Q: A lone tryptophan sits in the site on this target, a putative pre-16S rRNA nuclease from Pseudomonadota. The target sequence is: MPDTPDAMDVPAACQTFLAFDFGLKRTGVASGNRLTRTATPQATIAAEGDARFAKLAERIKEWQPDALVVGVPFHPDGAPHENTLRAQKFARRLRGRHGLPVYEVDERYSTTEAHALGAKDADAASACIILEQFLRSLP

The starting minibinder, 74 residues long, is: RNPRYKFLARQQMEYLERQMKREGKPSDREKRLYRKFKRFLKNLKKSKDVERNRREFEELEQELEELIEELRRQ

How do the two meet?

A: Binder helix 1 lays F7 and L8 against that tryptophan, target W63, while binder Q11 and Q12 hydrogen-bond to target N33. Binder helix 3 gathers around L35, in a target loop. All structures and outcomes here are computed predictions, with nothing measured. Each mutant of the binder is compared with the parent sequence, meaning the best design so far.

Q: Is R4→I/L8→N expected to enhance or reduce affinity?

A: It is expected to reduce it. Binder R4 hydrogen-bonds to target T16 and forms a salt bridge with target D66, while binder L8 rests on target T16, N33 and W63. The mutant has no reliable pose, and either the lost charge or the lost nonpolar surface could be responsible.

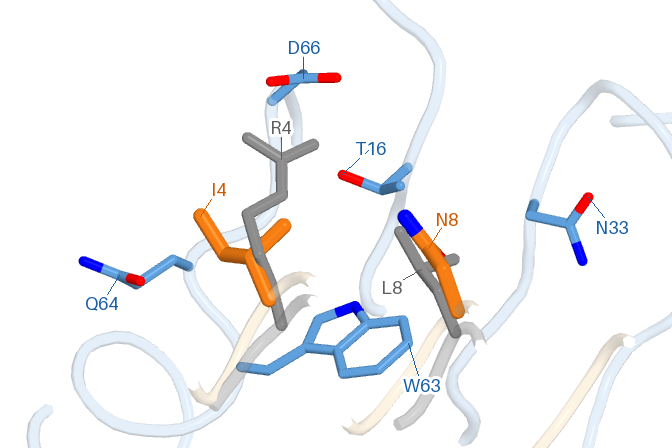
R4→I/L8→N overlaid on the parent pose, with old side chains gray, new ones orange, and target residues including T16, W63 and D66 blue. Here and below, any dashes link polar atoms that lie close in one sampled model; the text follows the consensus of the predictions, so the two can differ.

Q: Does Y15→F weaken or strengthen binding?

A: Neither; predicted binding is steady. Both rings lie against target T36, suggesting that the tyrosine hydroxyl adds little. The parent sequence stays as it is.

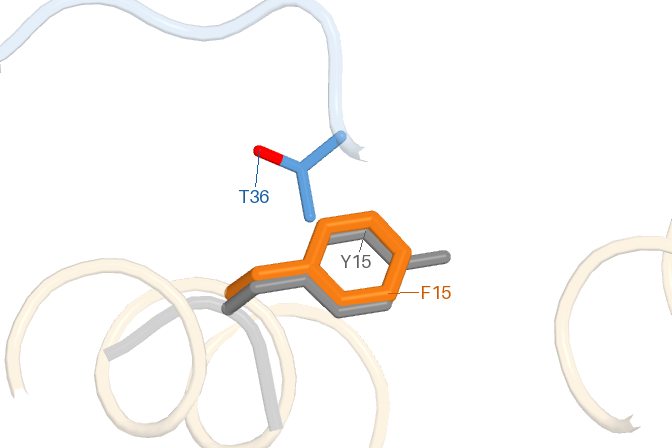
Y15→F beside target T36.

Q: Is binding diminished in the L64→N/E65→Q mutant?

A: Yes, predicted binding is greatly diminished. Both original helix 3 residues touch target L35, and the mutant cannot be placed with confidence. Asparagine is plausibly a poor partner for that leucine, though this pair does not separate the two substitutions.

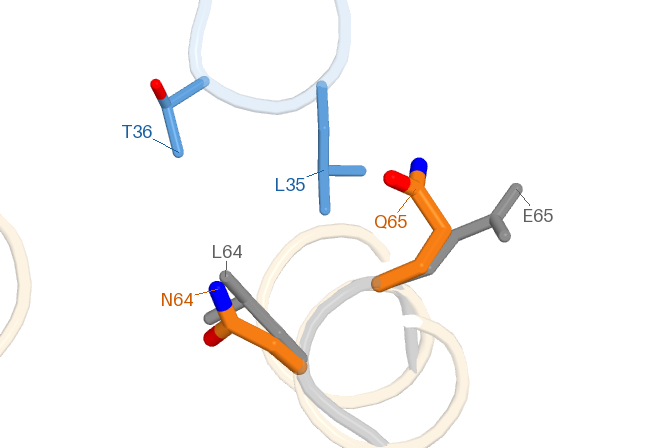
L64→N/E65→Q overlaid on the parent pose near target L35 and T36.

Q: Does binding survive L8→F intact?

A: Yes, it is predicted to hold. Phenylalanine keeps the contacts with target T16 and W63 but loses N33, and binder Q11 loses its contacts with target G32 and N33. The larger ring seems to be accommodated without net benefit, so it is not kept.

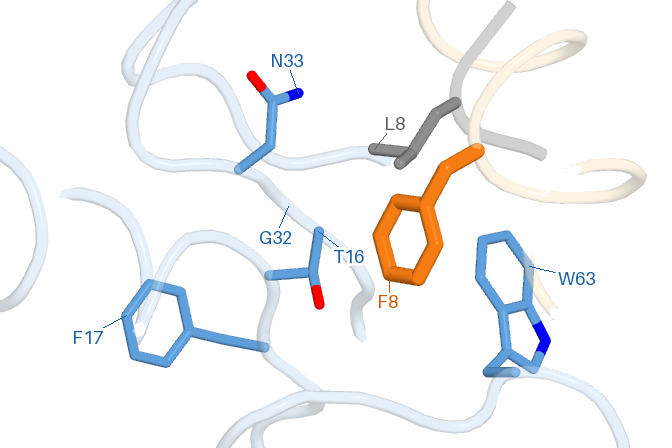
L8→F among target T16, G32, N33 and W63.

Q: Is Y15→H/E61→D harmful or helpful to the complex?

A: Harmful, by prediction. In the parent sequence, binder Y15 leans on target T36 and binder E61 on target L35. Both replacements are smaller and may fit less well, but there is no dependable pose to show it.

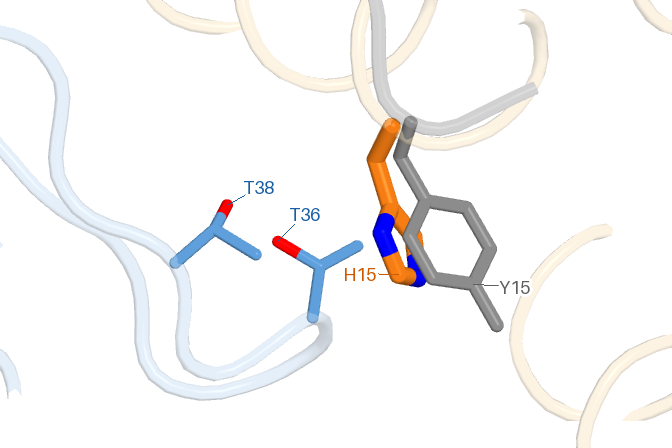
Y15→H overlaid on the parent pose near target T36 and T38.

Q: Is I68→A bad news for binding?

A: Yes, very bad news in the prediction. Binder I68, on helix 3, covers target L35 and T36. The mutant's placement is uncertain, but this single substitution suggests that a methyl group is too little nonpolar bulk here.

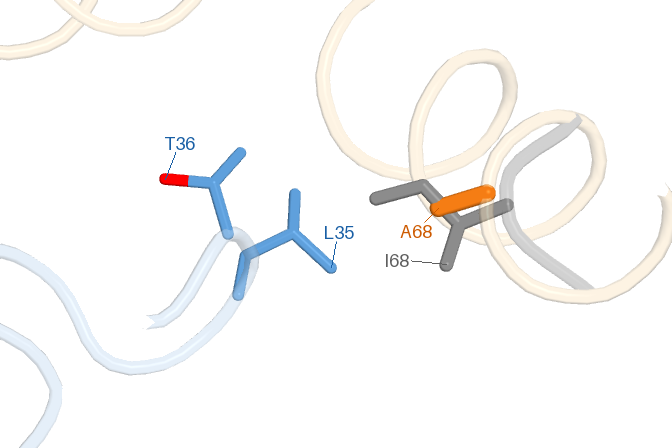
I68→A overlaid on the parent pose beside target L35 and T36.

Q: Should P3→V/L8→P raise or lower affinity?

A: It is expected to lower it, and no trustworthy pose emerges. Binder P3, in a loop, only grazes target E62 and Q64, whereas binder L8 lies within helix 1 against target W63. Proline lacks the backbone hydrogen a helix relies on, making it a likely but unproven cause.

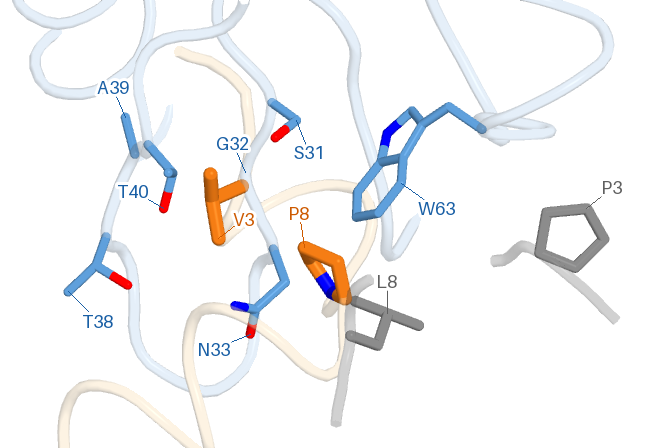
P3→V/L8→P overlaid on the parent pose near target G32, N33, T40 and W63.

Q: Does Y15→K/E61→Q strengthen or weaken binding?

A: It sharply weakens predicted binding. The binder trades its ring on target T36 for a positive charge and loses a negative one beside target L35. Repulsion from target R37 is conceivable, but without a settled pose that remains a guess.

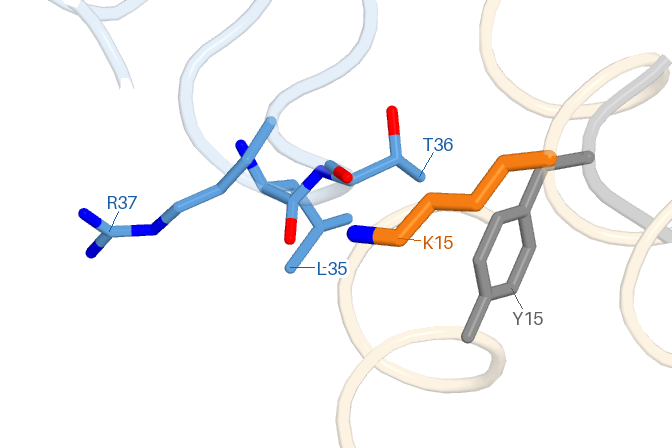
Y15→K overlaid on the parent pose near target L35, T36 and R37.

Q: Is binding diminished with L8→I?

A: Yes, modelled binding is diminished, and the pose becomes uncertain. Isoleucine is as nonpolar as leucine but branches closer to the backbone. In this parent sequence, shape therefore seems to matter for fitting against target T16, N33 and W63.

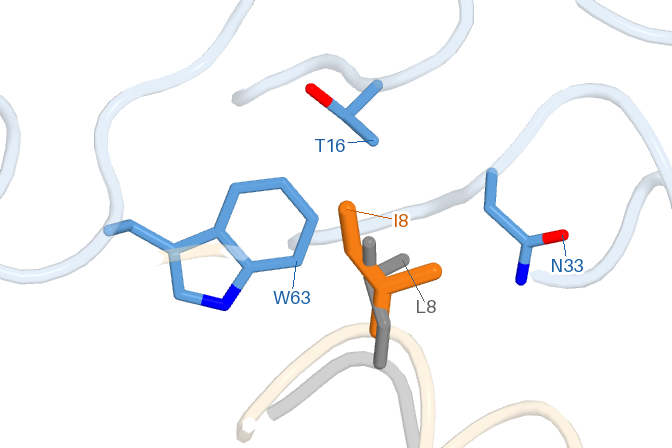
L8→I beside target T16, N33 and W63.

Q: Does binding come through L8→K/E65→D intact?

A: No, it is predicted to weaken. Lysine brings charge to the binder's contact with target T16 and W63, and aspartate shortens the side chain that reaches target L35. With both changed and no clear pose, neither can be singled out.

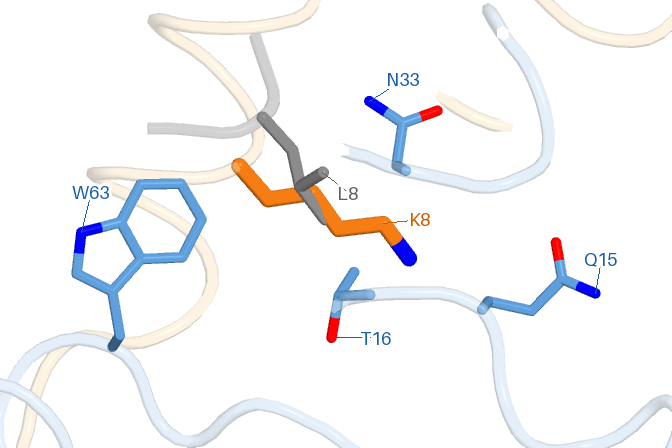
L8→K near target T16, N33 and W63.

Q: Does Q11→M/Y15→S harm or help the complex?

A: It is predicted to help, and this mutant becomes the parent sequence. Binder Q11 hydrogen-bonds to target N33, T40 and the S31 backbone; methionine gives those bonds up and nestles against target T16, G32 and W63. Binder S15 still touches target T36, adding a hydrogen bond to it and a contact with target T38.

The pose also shifts. Binder R10 gains a salt bridge to target E62 and a contact with W63, binder F7 reaches target Q64, and binder L8 leaves target T16. A flexible nonpolar chain beside the tryptophan and a small hydroxyl beside the loop both make chemical sense, but the credit belongs to the pair.

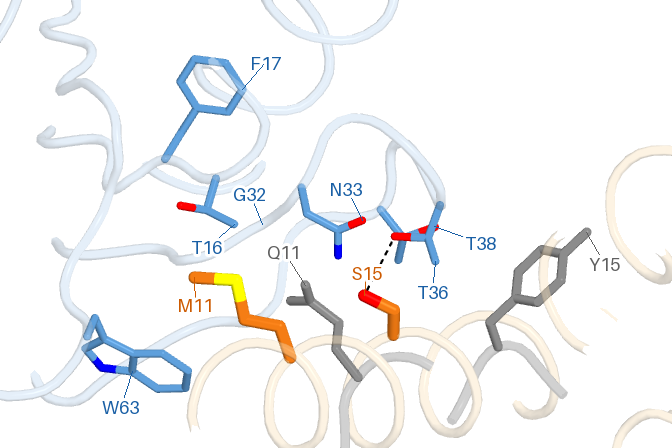
Q11→M/Y15→S among target T16, G32, T36, T38 and W63.

Q: Is Q12→Y good or bad news for binding?

A: Very good news: the predicted gain is large, and tyrosine is carried forward. Binder Q12 offers a hydrogen bond to target N33, whereas the ring lies across both target N33 and L35. Binder L8 moves from target N33 back to T16, and binder S15 loses target T38. The gain probably comes from helix 1 now helping helix 3 to bury the target's leucine.

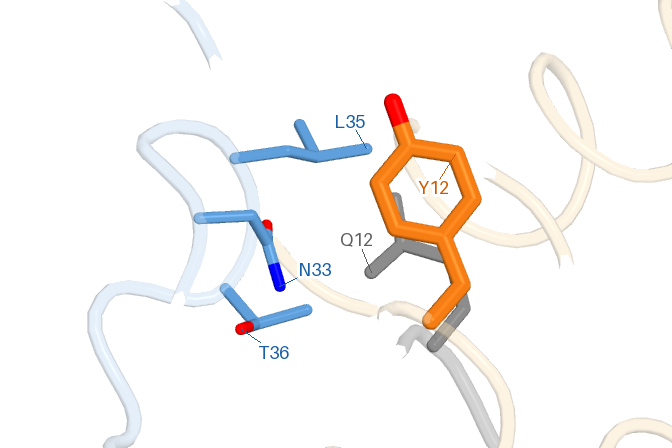
Q12→Y beside target N33, L35 and T36.

Q: Is F7→I/L8→K expected to be affinity-enhancing or affinity-reducing?

A: It is expected to be enhancing, and both substitutions join the parent sequence. Binder I7 keeps phenylalanine's contacts with target W63 and Q64 but drops E62, while binder K8 only brushes target T16. Binder E14 loses touch with target W63, but binder N2 and R4 gain hydrogen bonds to target Q64, each involving backbone.

The binder's N-terminal end may thus sit better. Since L8→K also appears in an earlier losing pair, its effect may depend on the pose and the accompanying substitution.

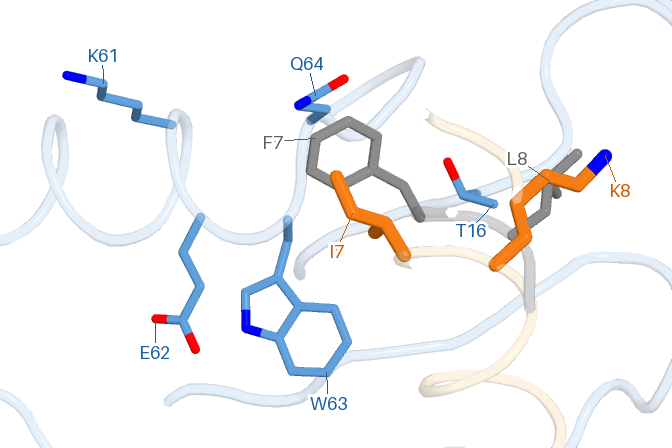
F7→I/L8→K near target T16, E62, W63 and Q64.

Q: Does E14→S/R72→Q weaken or strengthen binding?

A: It weakens computed binding. Binder S14 still touches target T40 but lacks glutamate's hydrogen bond to target Q42, and binder R4 loses its bond to the target Q64 backbone. Removing binder R72 from beside the like charge of target R37 apparently does not make up for those losses.

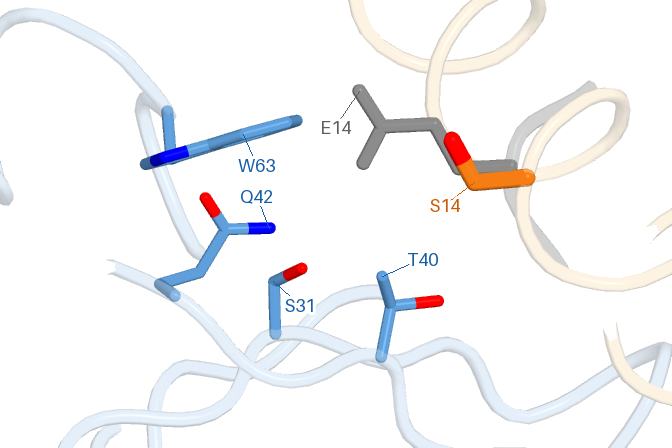
E14→S near target T40, Q42 and W63.

Q: Is binding diminished in the M11→Q/E14→K mutant?

A: Yes, severely, according to the prediction. Binder Q11 touches target T16 and W63 but lacks methionine's contacts with G32 and N33. Binder K14 keeps target T40 without the bond to Q42. Binder R18 also loses target P41 and binder L64 loses target T36, though binder K8 settles onto target T16. Both substitutions plausibly contribute.

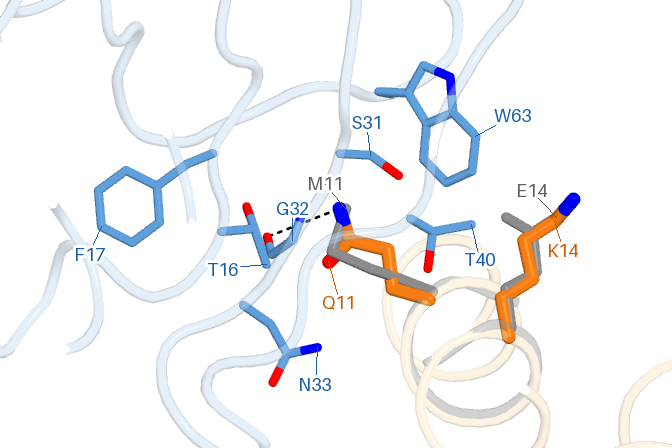
M11→Q/E14→K among target T16, G32, N33, T40 and W63.

Q: Does binding survive E14→Y/I68→T intact?

A: No, it weakens in the model. Binder Y14 hardly reaches target T40 and makes no bond to Q42. Binder I68, by now only skimming target L35 and T36, gives way to a threonine that rests on L35. New contacts from binder K8, S15 and Q19 to target T16, N33 and T38, respectively, do not rescue the mutant. All three replacements of binder E14 lose the bond to target Q42, which suggests it matters, though none is tested alone.

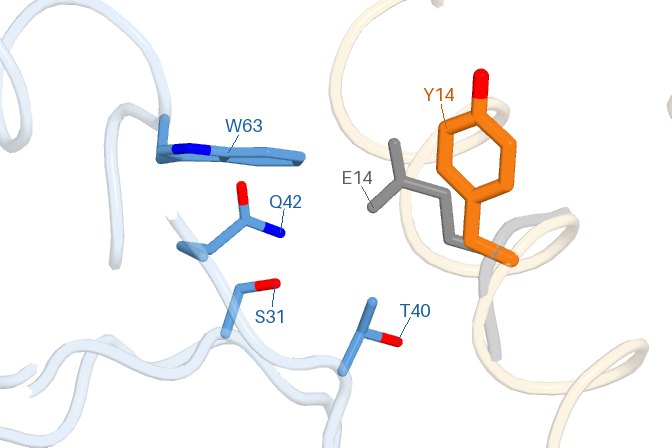
E14→Y near target S31, T40 and Q42.

Q: Is R10→Y/E65→Q harmful or helpful to the complex?

A: Neither; it is predicted to be roughly neutral, and the parent sequence stands. Binder Y10 stays against target W63 while giving up the salt bridge to E62, and binder Q65 touches target L35 as glutamate does. An aromatic ring on the tryptophan may offset the lost charge pair.

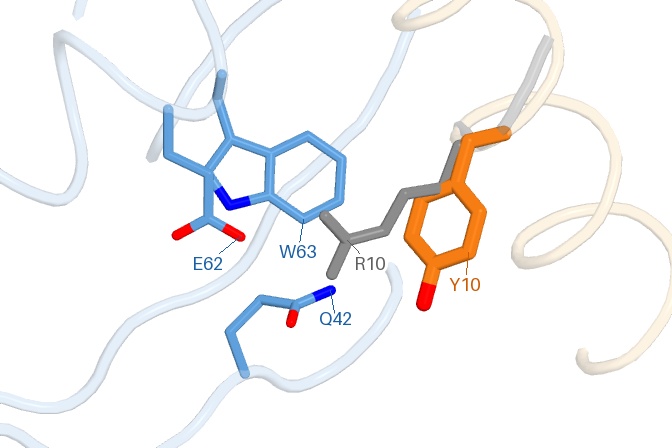
R10→Y near target Q42, E62 and W63.

Q: Would I68→V be bad news for binding?

A: It is neither good nor bad in the prediction, and is not kept. Valine rests on target T36, where isoleucine only skims L35 and T36. A slightly smaller branched side chain seems sufficient, unlike alanine in the starting design.

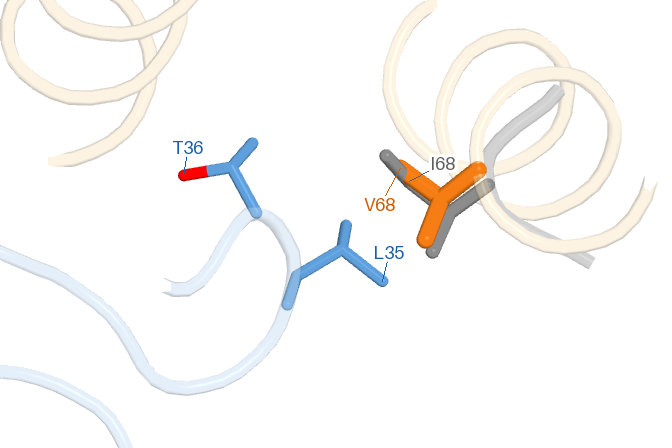
I68→V beside target L35 and T36.

Q: Is R10→L/L64→M expected to enhance or reduce affinity?

A: It is expected to reduce it greatly. Binder L10 touches target W63 but cannot pair with E62, and binder M64 keeps target L35 but loses T36. Binder S15 gains a hydrogen bond to target T38 as binder R18 leaves that residue. The R10→Y mutant loses the same salt bridge without a net penalty, so a poorer fit at either position is a likelier explanation than charge alone.

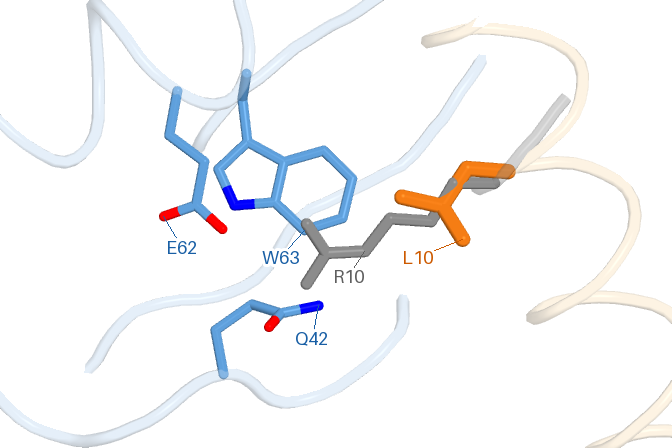
R10→L near target Q42, E62 and W63.

Q: Which design comes out best overall?

A: The one carrying F7→I/L8→K/Q11→M/Q12→Y/Y15→S, which has a confidently modelled interface and is predicted to bind far better than the start. Its sequence is: RNPRYKIKARMYMESLERQMKREGKPSDREKRLYRKFKRFLKNLKKSKDVERNRREFEELEQELEELIEELRRQ

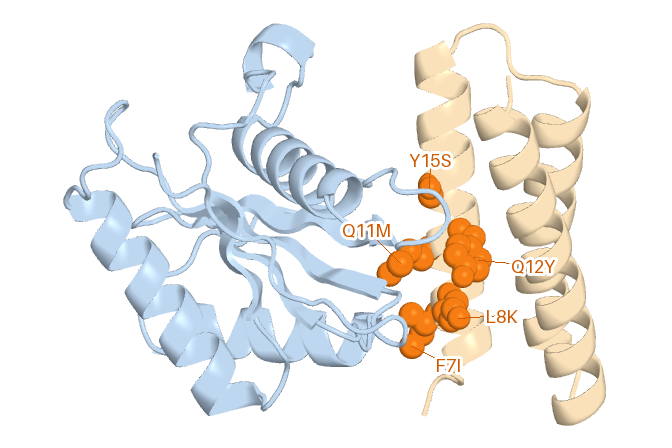
The whole final complex, with the target pale blue, the binder pale orange, and side chains that differ from the start as orange spheres.

Q: What does this target want from a binder?

A: The predictions favor nonpolar cover for target W63 and L35. Around the tryptophan, that means binder I7, a flexible M11, and arginine or tyrosine at position 10. Around the leucine, it means binder L64, a branched nonpolar residue at 68, and the ring of Y12, the one gain traced to a single substitution.

They also favor polar contacts around those patches: binder N2 and R4 with target Q64, binder R4 with target D66, binder E14 with target Q42, binder S15 with target T36, and binder R18 and R22 with target E132.

In the starting binder, they disfavor alanine at 68 and isoleucine at 8. With less certainty, because the evidence comes from pairs, they argue against proline within helix 1, lysine at 15, and replacing binder R4, M11, E14 or L64.